# Designing a minibinder against holo-[acyl-carrier-protein] synthase

A lone lysine stands out at this site on holo-[acyl-carrier-protein] synthase. It comes from a helix, while its neighbors, a mix of greasy residues, serines, aspartates and a few others, lie on strands and loops. The target comes from the bacterial candidate phyla, and the binder is an 87-residue miniprotein.

Target sequence: MVRIGVDIVDIPRIRKAYEKYRDRFLKRVYSDAEIDYAFSRIDPFPSLAVRFAAKEAILKASGLRLPYHRIEILGRPPQVFINGRKGEGFSISLSHSSHDAVAVVIWVDTGN

Starting binder: SKVEIVAIDGDGKKPSFDASDPEELVIFLAKKLKKKFKKHGAKVKISIKPKINPDGKILITIILSFTKDGDKKRKFELNLEFPIDKS

Predicted starting complex, target first:
């Protein structure tokens, strides 16, 4: 079974959530590794926004019901980790502009 | 045992397609992208090109171009690679 999730997020929406809630927002949505990576960049918000869109798309594709911070998107190319383990069957792609972040997720479920 | 390939969108609809046929996968992916961009309030141009690599993986290249009222044209490139089920 092949399942597809897509999402698009305005980057300023993520910036505003961070400005309002700071660490509460970050720790609710992202892992420590994702936060560290994002804030190693000159502008962290494209990285945060595209990972938020990816987590939305992952939940839609998989039907999983998890808090966002338990989904990690790490590495180059980006890979999915669920509860600290590699998310089997996920393939993702992330892209952003100055204003928008887009994620596409394909999940291949072998029907086990 | 049979492998049944069913594409499920985020609203619970379950169209069937053959994932061994890259053209069917592309059509379904294009439909989901168009729907999502329409909900985002944007006009979108989508190009999706599938390719089967010699190692049996599918490579999908997606080019999106969209505008939102009065905004500059924005372009996105996304690349996915995933295995086809093979024994």
């Amino acid at each position: 079974m092949v399942r597809i999730g897509v999402d698009i997020v305005d980057i300023p929406r993520i910036r505003k959530a961070y400005e309002k809630y700071r660490d509460r927002f970050l720790k609710r949505v992202y892992s420590d590794a994702e936060i560290d990576y994002a804030f190693s960049r000159i502008d962290p918000f494209p990285s945060l926004a595209v990972r938020f869109a990816a987590k939305e798309a992952i939940l839609k594709a998989s039907g999983l019901r998890l808090p966002y911070h338990r989904i990690e998107i790490l590495g180059r190319p980006p890979q999915v980790f669920i509860n600290g383990r590699k998310g089997e069957g996920f393939s993702i792609s992330l892209s952003h502009s100055s204003h928008d972040a887009v994620a596409v997720v394909i999940w291949v479920d072998t029907g086990n | 045992s049979k492998v049944e390939i069913v594409a499920i969108d985020g609203d619970g609809k379950k169209p069937s397609f053959d994932a061994s046929d890259p053209e069917e996968l592309v059509i379904f992916l294009a439909k989901k992208l168009k729907k999502k961009f329409k909900k985002h309030g944007a006009k979108v141009k989508i190009s999706i090109k599938p390719k089967i690599n010699p190692d049996g993986k599918i490579l999908i290249t997606i080019i999106l171009s969209f505008t939102k009222d009065g905004d500059k044209k924005r372009k996105f490139e996304l690349n996915l690679e995933f295995p086809i089920d093979k024994s």

Every structure and binding effect described here is a prediction, not a measurement. Each step makes one or two substitutions in the template, meaning the best design so far.

## G to S at position 10

Would you keep the variant with G to S at position 10, or drop it? Either way, predicted binding hardly shifts. Neither glycine nor serine makes a lasting contact with the target from this binder loop, so the new hydroxyl appears to have nothing to do. The starting design remains the template.

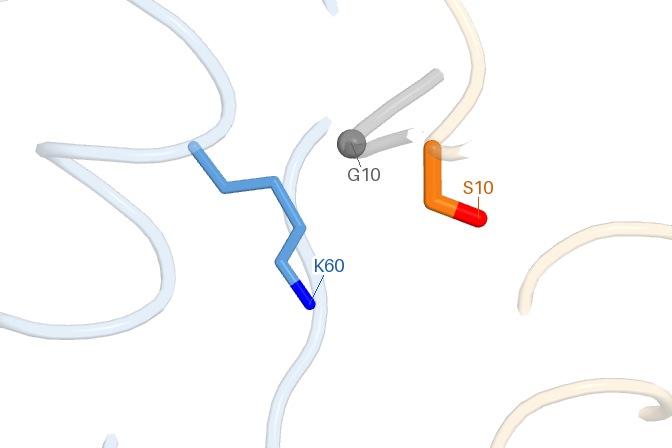
G to S at position 10 near target K60, with the old side chain in gray, the new one in orange and target residues in blue. Each close-up shows one of several predicted models, with close polar atoms joined by dashes; the text counts only contacts that most of the models share.

## H to K at position 40

Does H to K at position 40 compromise binding? No, predicted binding is intact. From the binder's helix, H40 rests against target I8 and hydrogen-bonds to target D10 and D100. Lysine keeps the I8 contact and forms salt bridges with both aspartates. However, binder K68 loses its own bridge to D10, so the gain may simply be a trade. The template keeps H40.

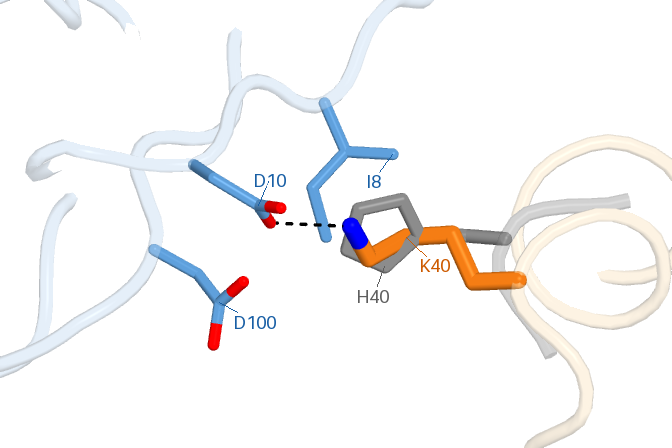
H to K at position 40, with target I8, D10 and D100.

## L to S at position 29

Is binding increased, decreased or unchanged by L to S at position 29? It is predicted to decrease sharply. Binder L29 sits in the helix and presses against target I4, whereas the serine variant cannot be placed reliably on the target. A small polar side chain probably leaves a gap in this greasy patch. L29 stays.

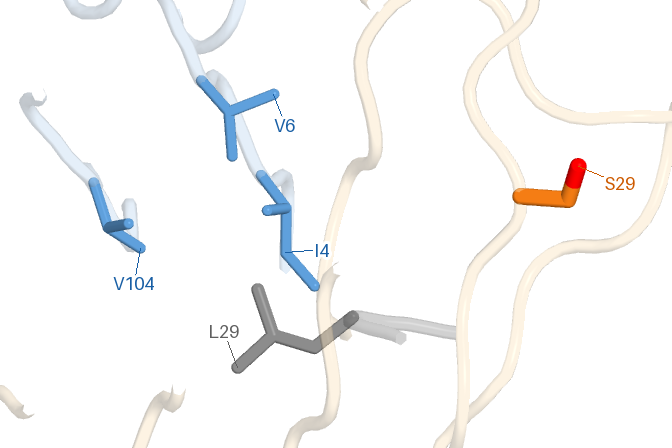
L to S at position 29, overlaid on the template's pose, with target I4, V6 and V104.

## K to W at position 36

Which direction does binding move with K to W at position 36? Steeply downward, in the prediction. K36, on the binder's helix, lies along target V6, D7 and I8 and forms a salt bridge with D7, despite the nearby positive charge of target K60. With tryptophan, no trustworthy complex emerges. Its rigid ring cannot replace the salt bridge and may not fit where the flexible lysine does. The template keeps K36.

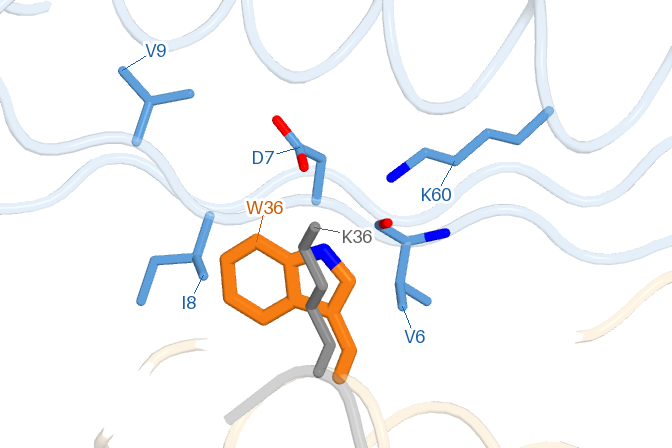
K to W at position 36, overlaid on the template's pose, with target V6, D7, I8, V9 and K60.

## L to Y at position 64 and E to Q at position 81

Do L to Y at position 64 and E to Q at position 81 improve binding? No, the pair is a predicted regression. On a binder strand, L64 only grazes target V102, while tyrosine reaches target V104 and hydrogen-bonds to target S93. But the binder shifts: position 81 loses its backbone hydrogen bond to target S91, and binder K36 loses its bridge to target D7. The new contacts seem not to repay that disruption, though neither substitution can be blamed alone. Both are dropped.

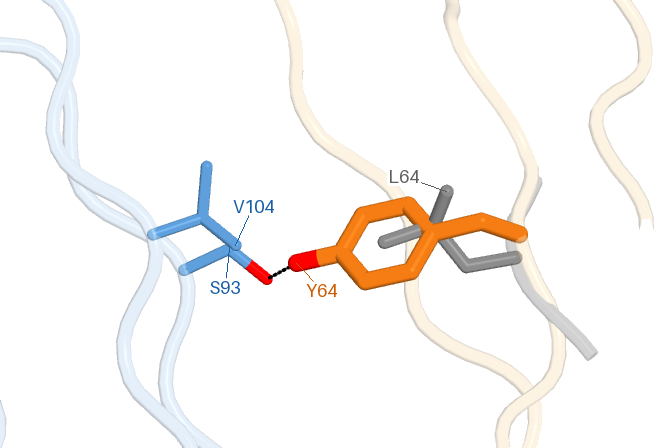
L to Y at position 64, with the old binder overlaid on the new pose beside target S93 and V104.

## E to L at position 77 and F to A at position 82

Is there any binding benefit from E to L at position 77 with F to A at position 82? The prediction shows no benefit and no harm. Both lie on the binder's fourth strand, which pairs with a target strand. Position 77 keeps its hydrogen bond to target S95, as it can because the bond uses the backbone. F82 touches target I106 and V108, and alanine retains only I106, which suggests the ring is dispensable. The template is unchanged.

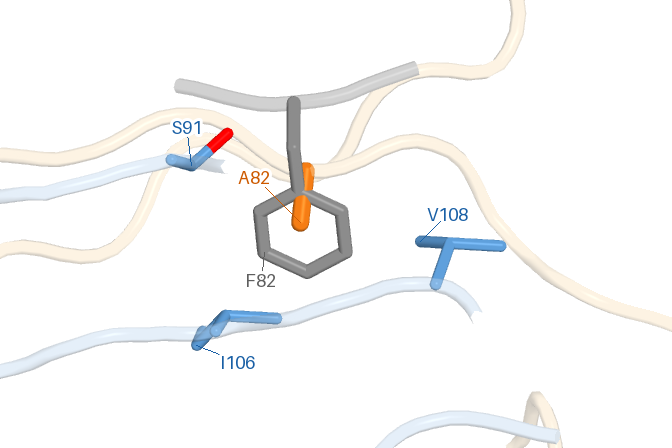
F to A at position 82, with target S91, I106 and V108.

## I to E at position 8 and L to W at position 33

Would you keep I to E at position 8 together with L to W at position 33? Drop them, since predicted binding suffers badly. In the template, binder loop residue I8 leans on target R3, and binder helix residue L33 covers target V6. The variant has no dependable placement. Glutamate might seem a natural partner for arginine, but it removes a nonpolar contact, and tryptophan may crowd V6. Either could be responsible.

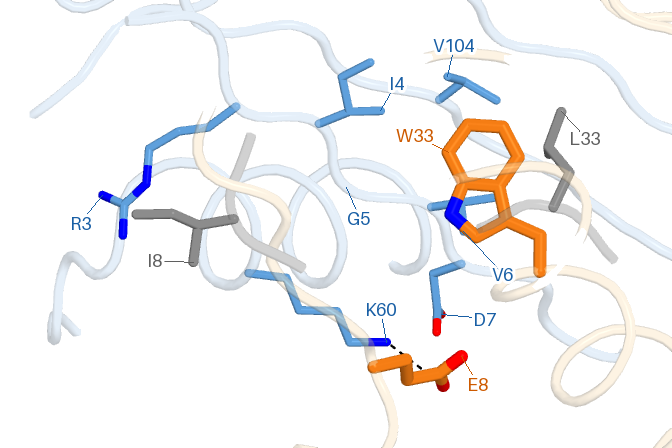
L to W at position 33 and I to E at position 8, overlaid on the template's pose, with target residues including R3 and V6.

## R to K at position 74

Does R to K at position 74 weaken binding? No, it is predicted to hold about level. R74, on the binder's fourth strand, lies against and hydrogen-bonds to target H99 and forms a salt bridge with target D100. Lysine gives these up and rests on target S97. Binder K68 picks up a bridge to D100, which may compensate. The template keeps R74.

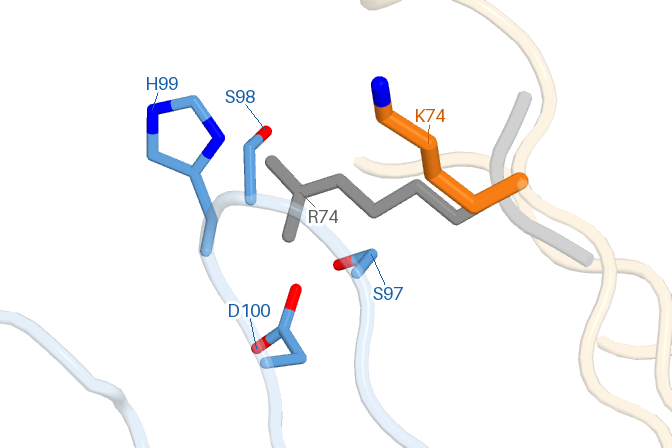
R to K at position 74, with target S97, S98, H99 and D100.

## A to V at position 19 and F to E at position 82

How would you classify the effect on binding of A to V at position 19 with F to E at position 82? As a predicted decrease. In a binder loop, valine touches target V2 just as alanine does. Glutamate at 82 loses the ring's hold on target I106 and V108, only brushing V2, S91 and I106. A charge beside this greasy patch is the likelier culprit, although it is not tested alone. Neither substitution is kept.

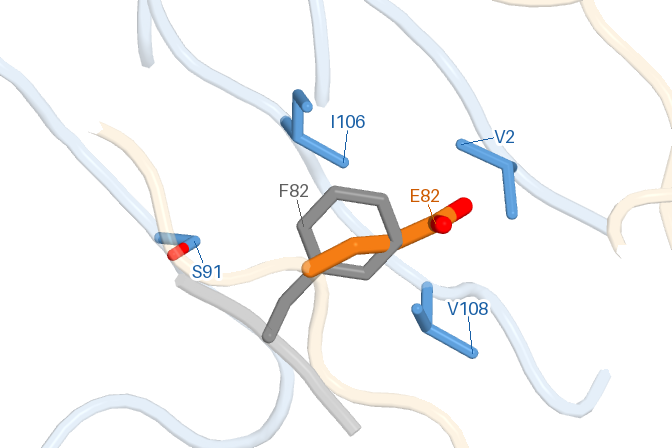
F to E at position 82, with target V2, S91, I106 and V108.

## L to F at position 80

Which way does L to F at position 80 move binding? The modelled direction is downward. From the binder's fourth strand, leucine and phenylalanine touch the same target residues: S91, I92, S93, V104 and I106. What changes is that binder I62 loses contact with V104. The larger ring may push its neighbor out of a space that leucine already fills. L80 stays.

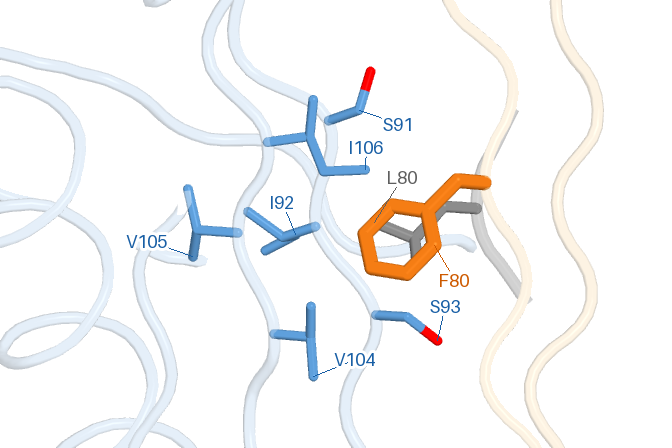
L to F at position 80, with target S91, I92, S93, V104 and I106.

## A to W at position 7 and L to I at position 29

Are A to W at position 7 and L to I at position 29 an improvement? No, predicted binding regresses. Binder loop position 7 has no steady hold on the target with either residue. At 29, isoleucine only skims target I4, which leucine meets fully. Together with the serine result, this suggests that leucine's shape matters as well as its greasiness, though the tryptophan could contribute. Both are dropped.

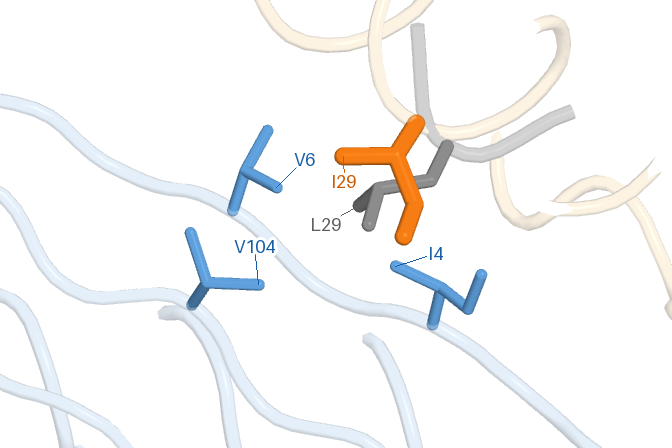
L to I at position 29, with target I4, V6 and V104.

## K to V at position 32 and L to F at position 80

Does binding gain anything from K to V at position 32 with L to F at position 80? No, the pair is a predicted liability. K32, in the binder's helix, lies against target I4 and hydrogen-bonds to its backbone. Valine does neither and just grazes target V6. F80 keeps leucine's partners, but binder I62 again loses target V104. Because F80 is unfavorable by itself, the valine's share is unclear. The template stands.

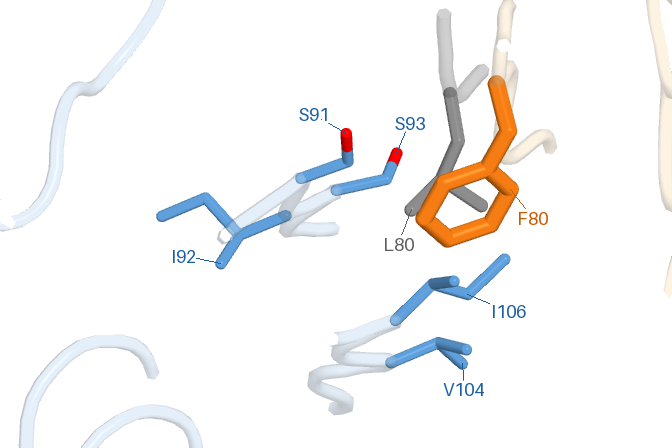
L to F at position 80, with target S91, I92, S93, V104 and I106.

## I to F at position 8 and L to E at position 64

Should I to F at position 8 and L to E at position 64 be kept or dropped? Dropped, as computed binding falls a long way. The template has binder I8 against target R3 and binder L64 at the fringe of target V102, but the variant finds no convincing position. A charge at 64 could disturb the binder's core or the greasy interface, and the ring at 8 may fit poorly. The two effects cannot be separated.

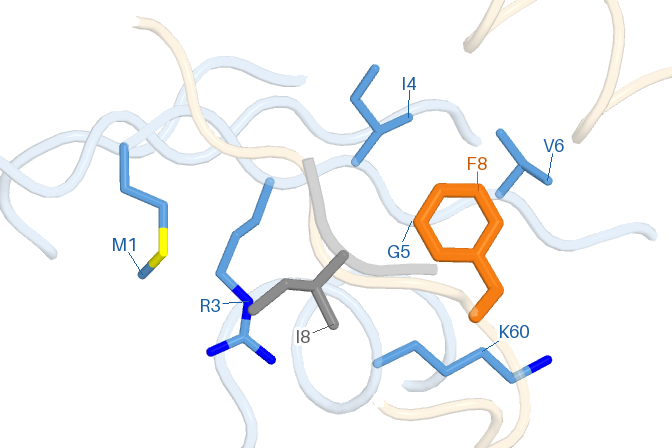
I to F at position 8, overlaid on the template's pose, with target residues including M1, R3 and I4.

## E to N at position 77 and F to V at position 82

Do E to N at position 77 and F to V at position 82 compromise binding? They are predicted to strengthen it. N77 preserves the backbone hydrogen bond to target S95. V82 keeps target I106 and releases V108, which binder P83 now touches. Valine suits a strand and may let the following residues settle closer, but the modest contact changes do not show which substitution earns the gain. This variant becomes the template.

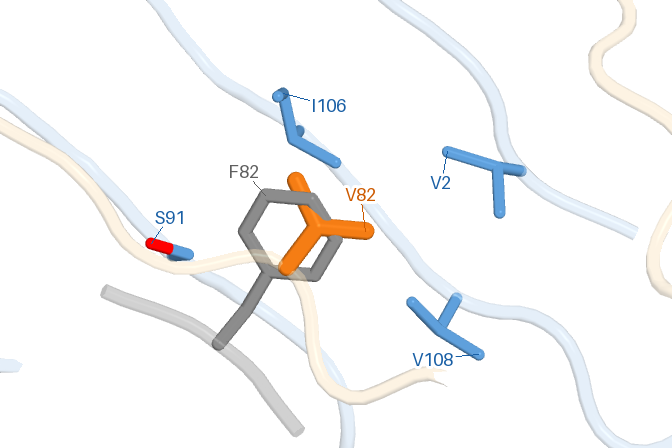
F to V at position 82, with target V2, S91, I106 and V108.

## N to D at position 77 and L to R at position 78

Is binding raised, lowered or unchanged by N to D at position 77 with L to R at position 78? It is greatly lowered in the prediction. In the template, N77 bonds to target S95 through the backbone, and L78 nestles against target S93, L94, S95 and V104. The variant yields no reliable complex. Position 77 has already accommodated an acid, so burying arginine in the middle of the interface is the more plausible cause. Both are dropped.

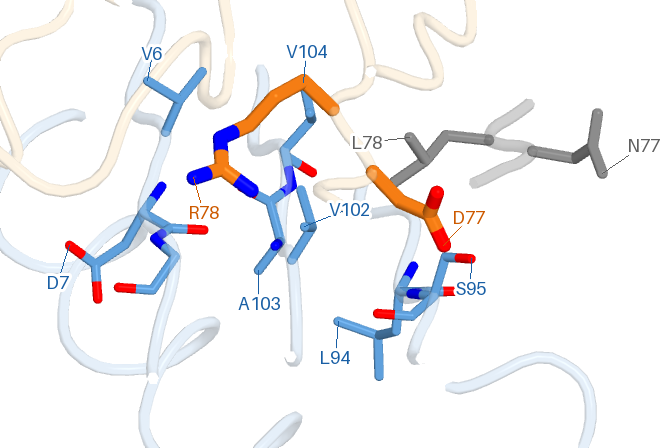
L to R at position 78 and N to D at position 77, overlaid on the template's pose, with target residues including L94, S95 and V104.

## F to I at position 76

Where does binding go with F to I at position 76? Upward, according to the prediction. On the binder's fourth strand, F76 touches target S95, H96, S97, D100 and V102, and isoleucine keeps all but D100. Binder K68 regains its salt bridge to target D10, lost when N77 and V82 came in, while binder L80 slips off target V104. A compact, strand-favoring side chain may fit better here than a ring. I76 joins the template.

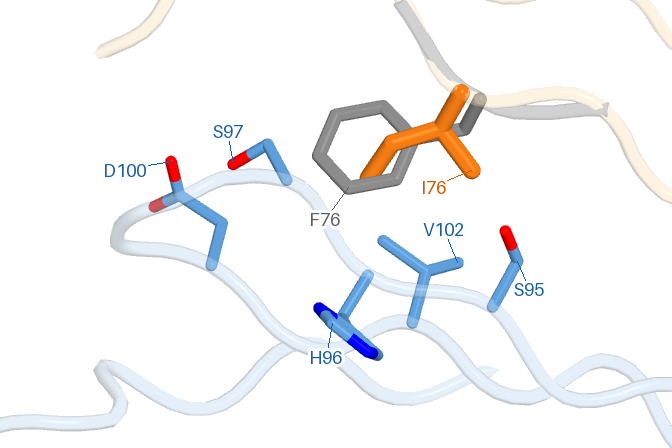
F to I at position 76, with target S95, H96, S97, D100 and V102.

## A to L at position 19 and D to P at position 85

Do A to L at position 19 and D to P at position 85 make a better binder? Yes, this is a predicted improvement. Both sit in binder loops. Leucine keeps alanine's contact with target V2, and proline settles on target V108 and T110, where aspartate has no stable partner. Binder L29 and L80 also gain contact with target V104. Added nonpolar surface and a stiffer loop could both help, so the credit belongs to the pair. Both are carried forward.

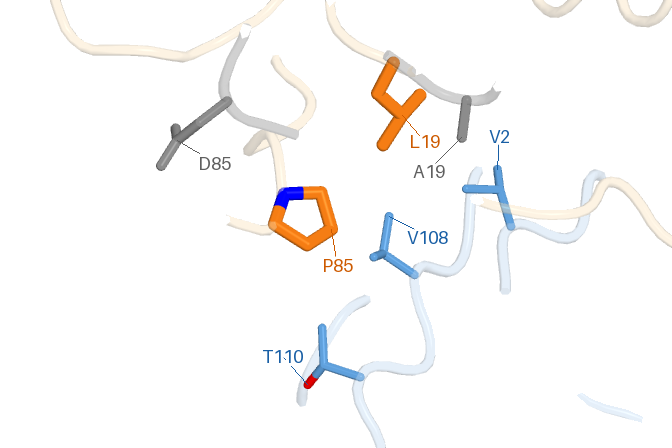
D to P at position 85 and A to L at position 19, with the old binder overlaid on the new pose beside target V2, V108 and T110.

## What this target wants from a binder

The best design carries L19, I76, N77, V82 and P85. Its interface is modelled with confidence, and it is predicted to bind far better than the starting design.

Final binder: SKVEIVAIDGDGKKPSFDLSDPEELVIFLAKKLKKKFKKHGAKVKISIKPKINPDGKILITIILSFTKDGDKKRKINLNLEVPIPKS

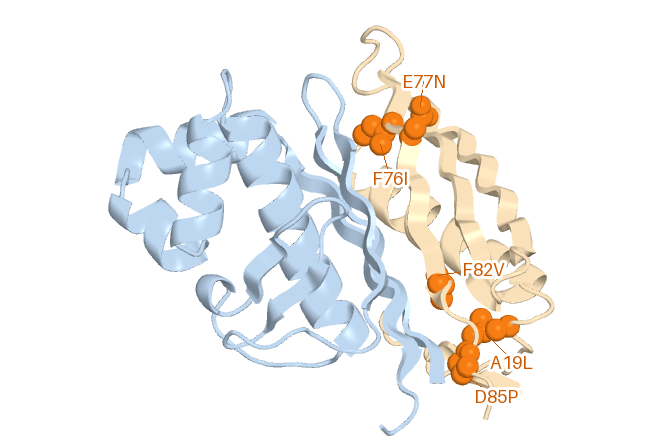
The final complex, with the target in pale blue, the binder in pale orange and side chains that differ from the start as orange spheres.

The predictions favor a binder strand whose backbone, at positions 77, 79 and 81, pairs with target S95, S93 and S91. The side chains in between do best as aliphatics: isoleucine at 76, leucine at 78 and 80, and valine at 82. Binder L19 and P85, favored as a pair, extend the nonpolar cover to target V2, V108 and T110.

On the binder's helix, the predictions favor keeping leucines at 29 and 33 against target I4 and V6, and lysine at 36 beside target D7. Near target D10 and D100, hydrogen-bonding or positive side chains fit, with histidine or lysine tolerated at binder position 40 and arginine or lysine at 74.

They disfavor serine at binder position 29, tryptophan at 36 and phenylalanine at 80. With less certainty, since these changes come in pairs, they also argue against replacing binder I8 or putting a charge at 64, 78 or 82.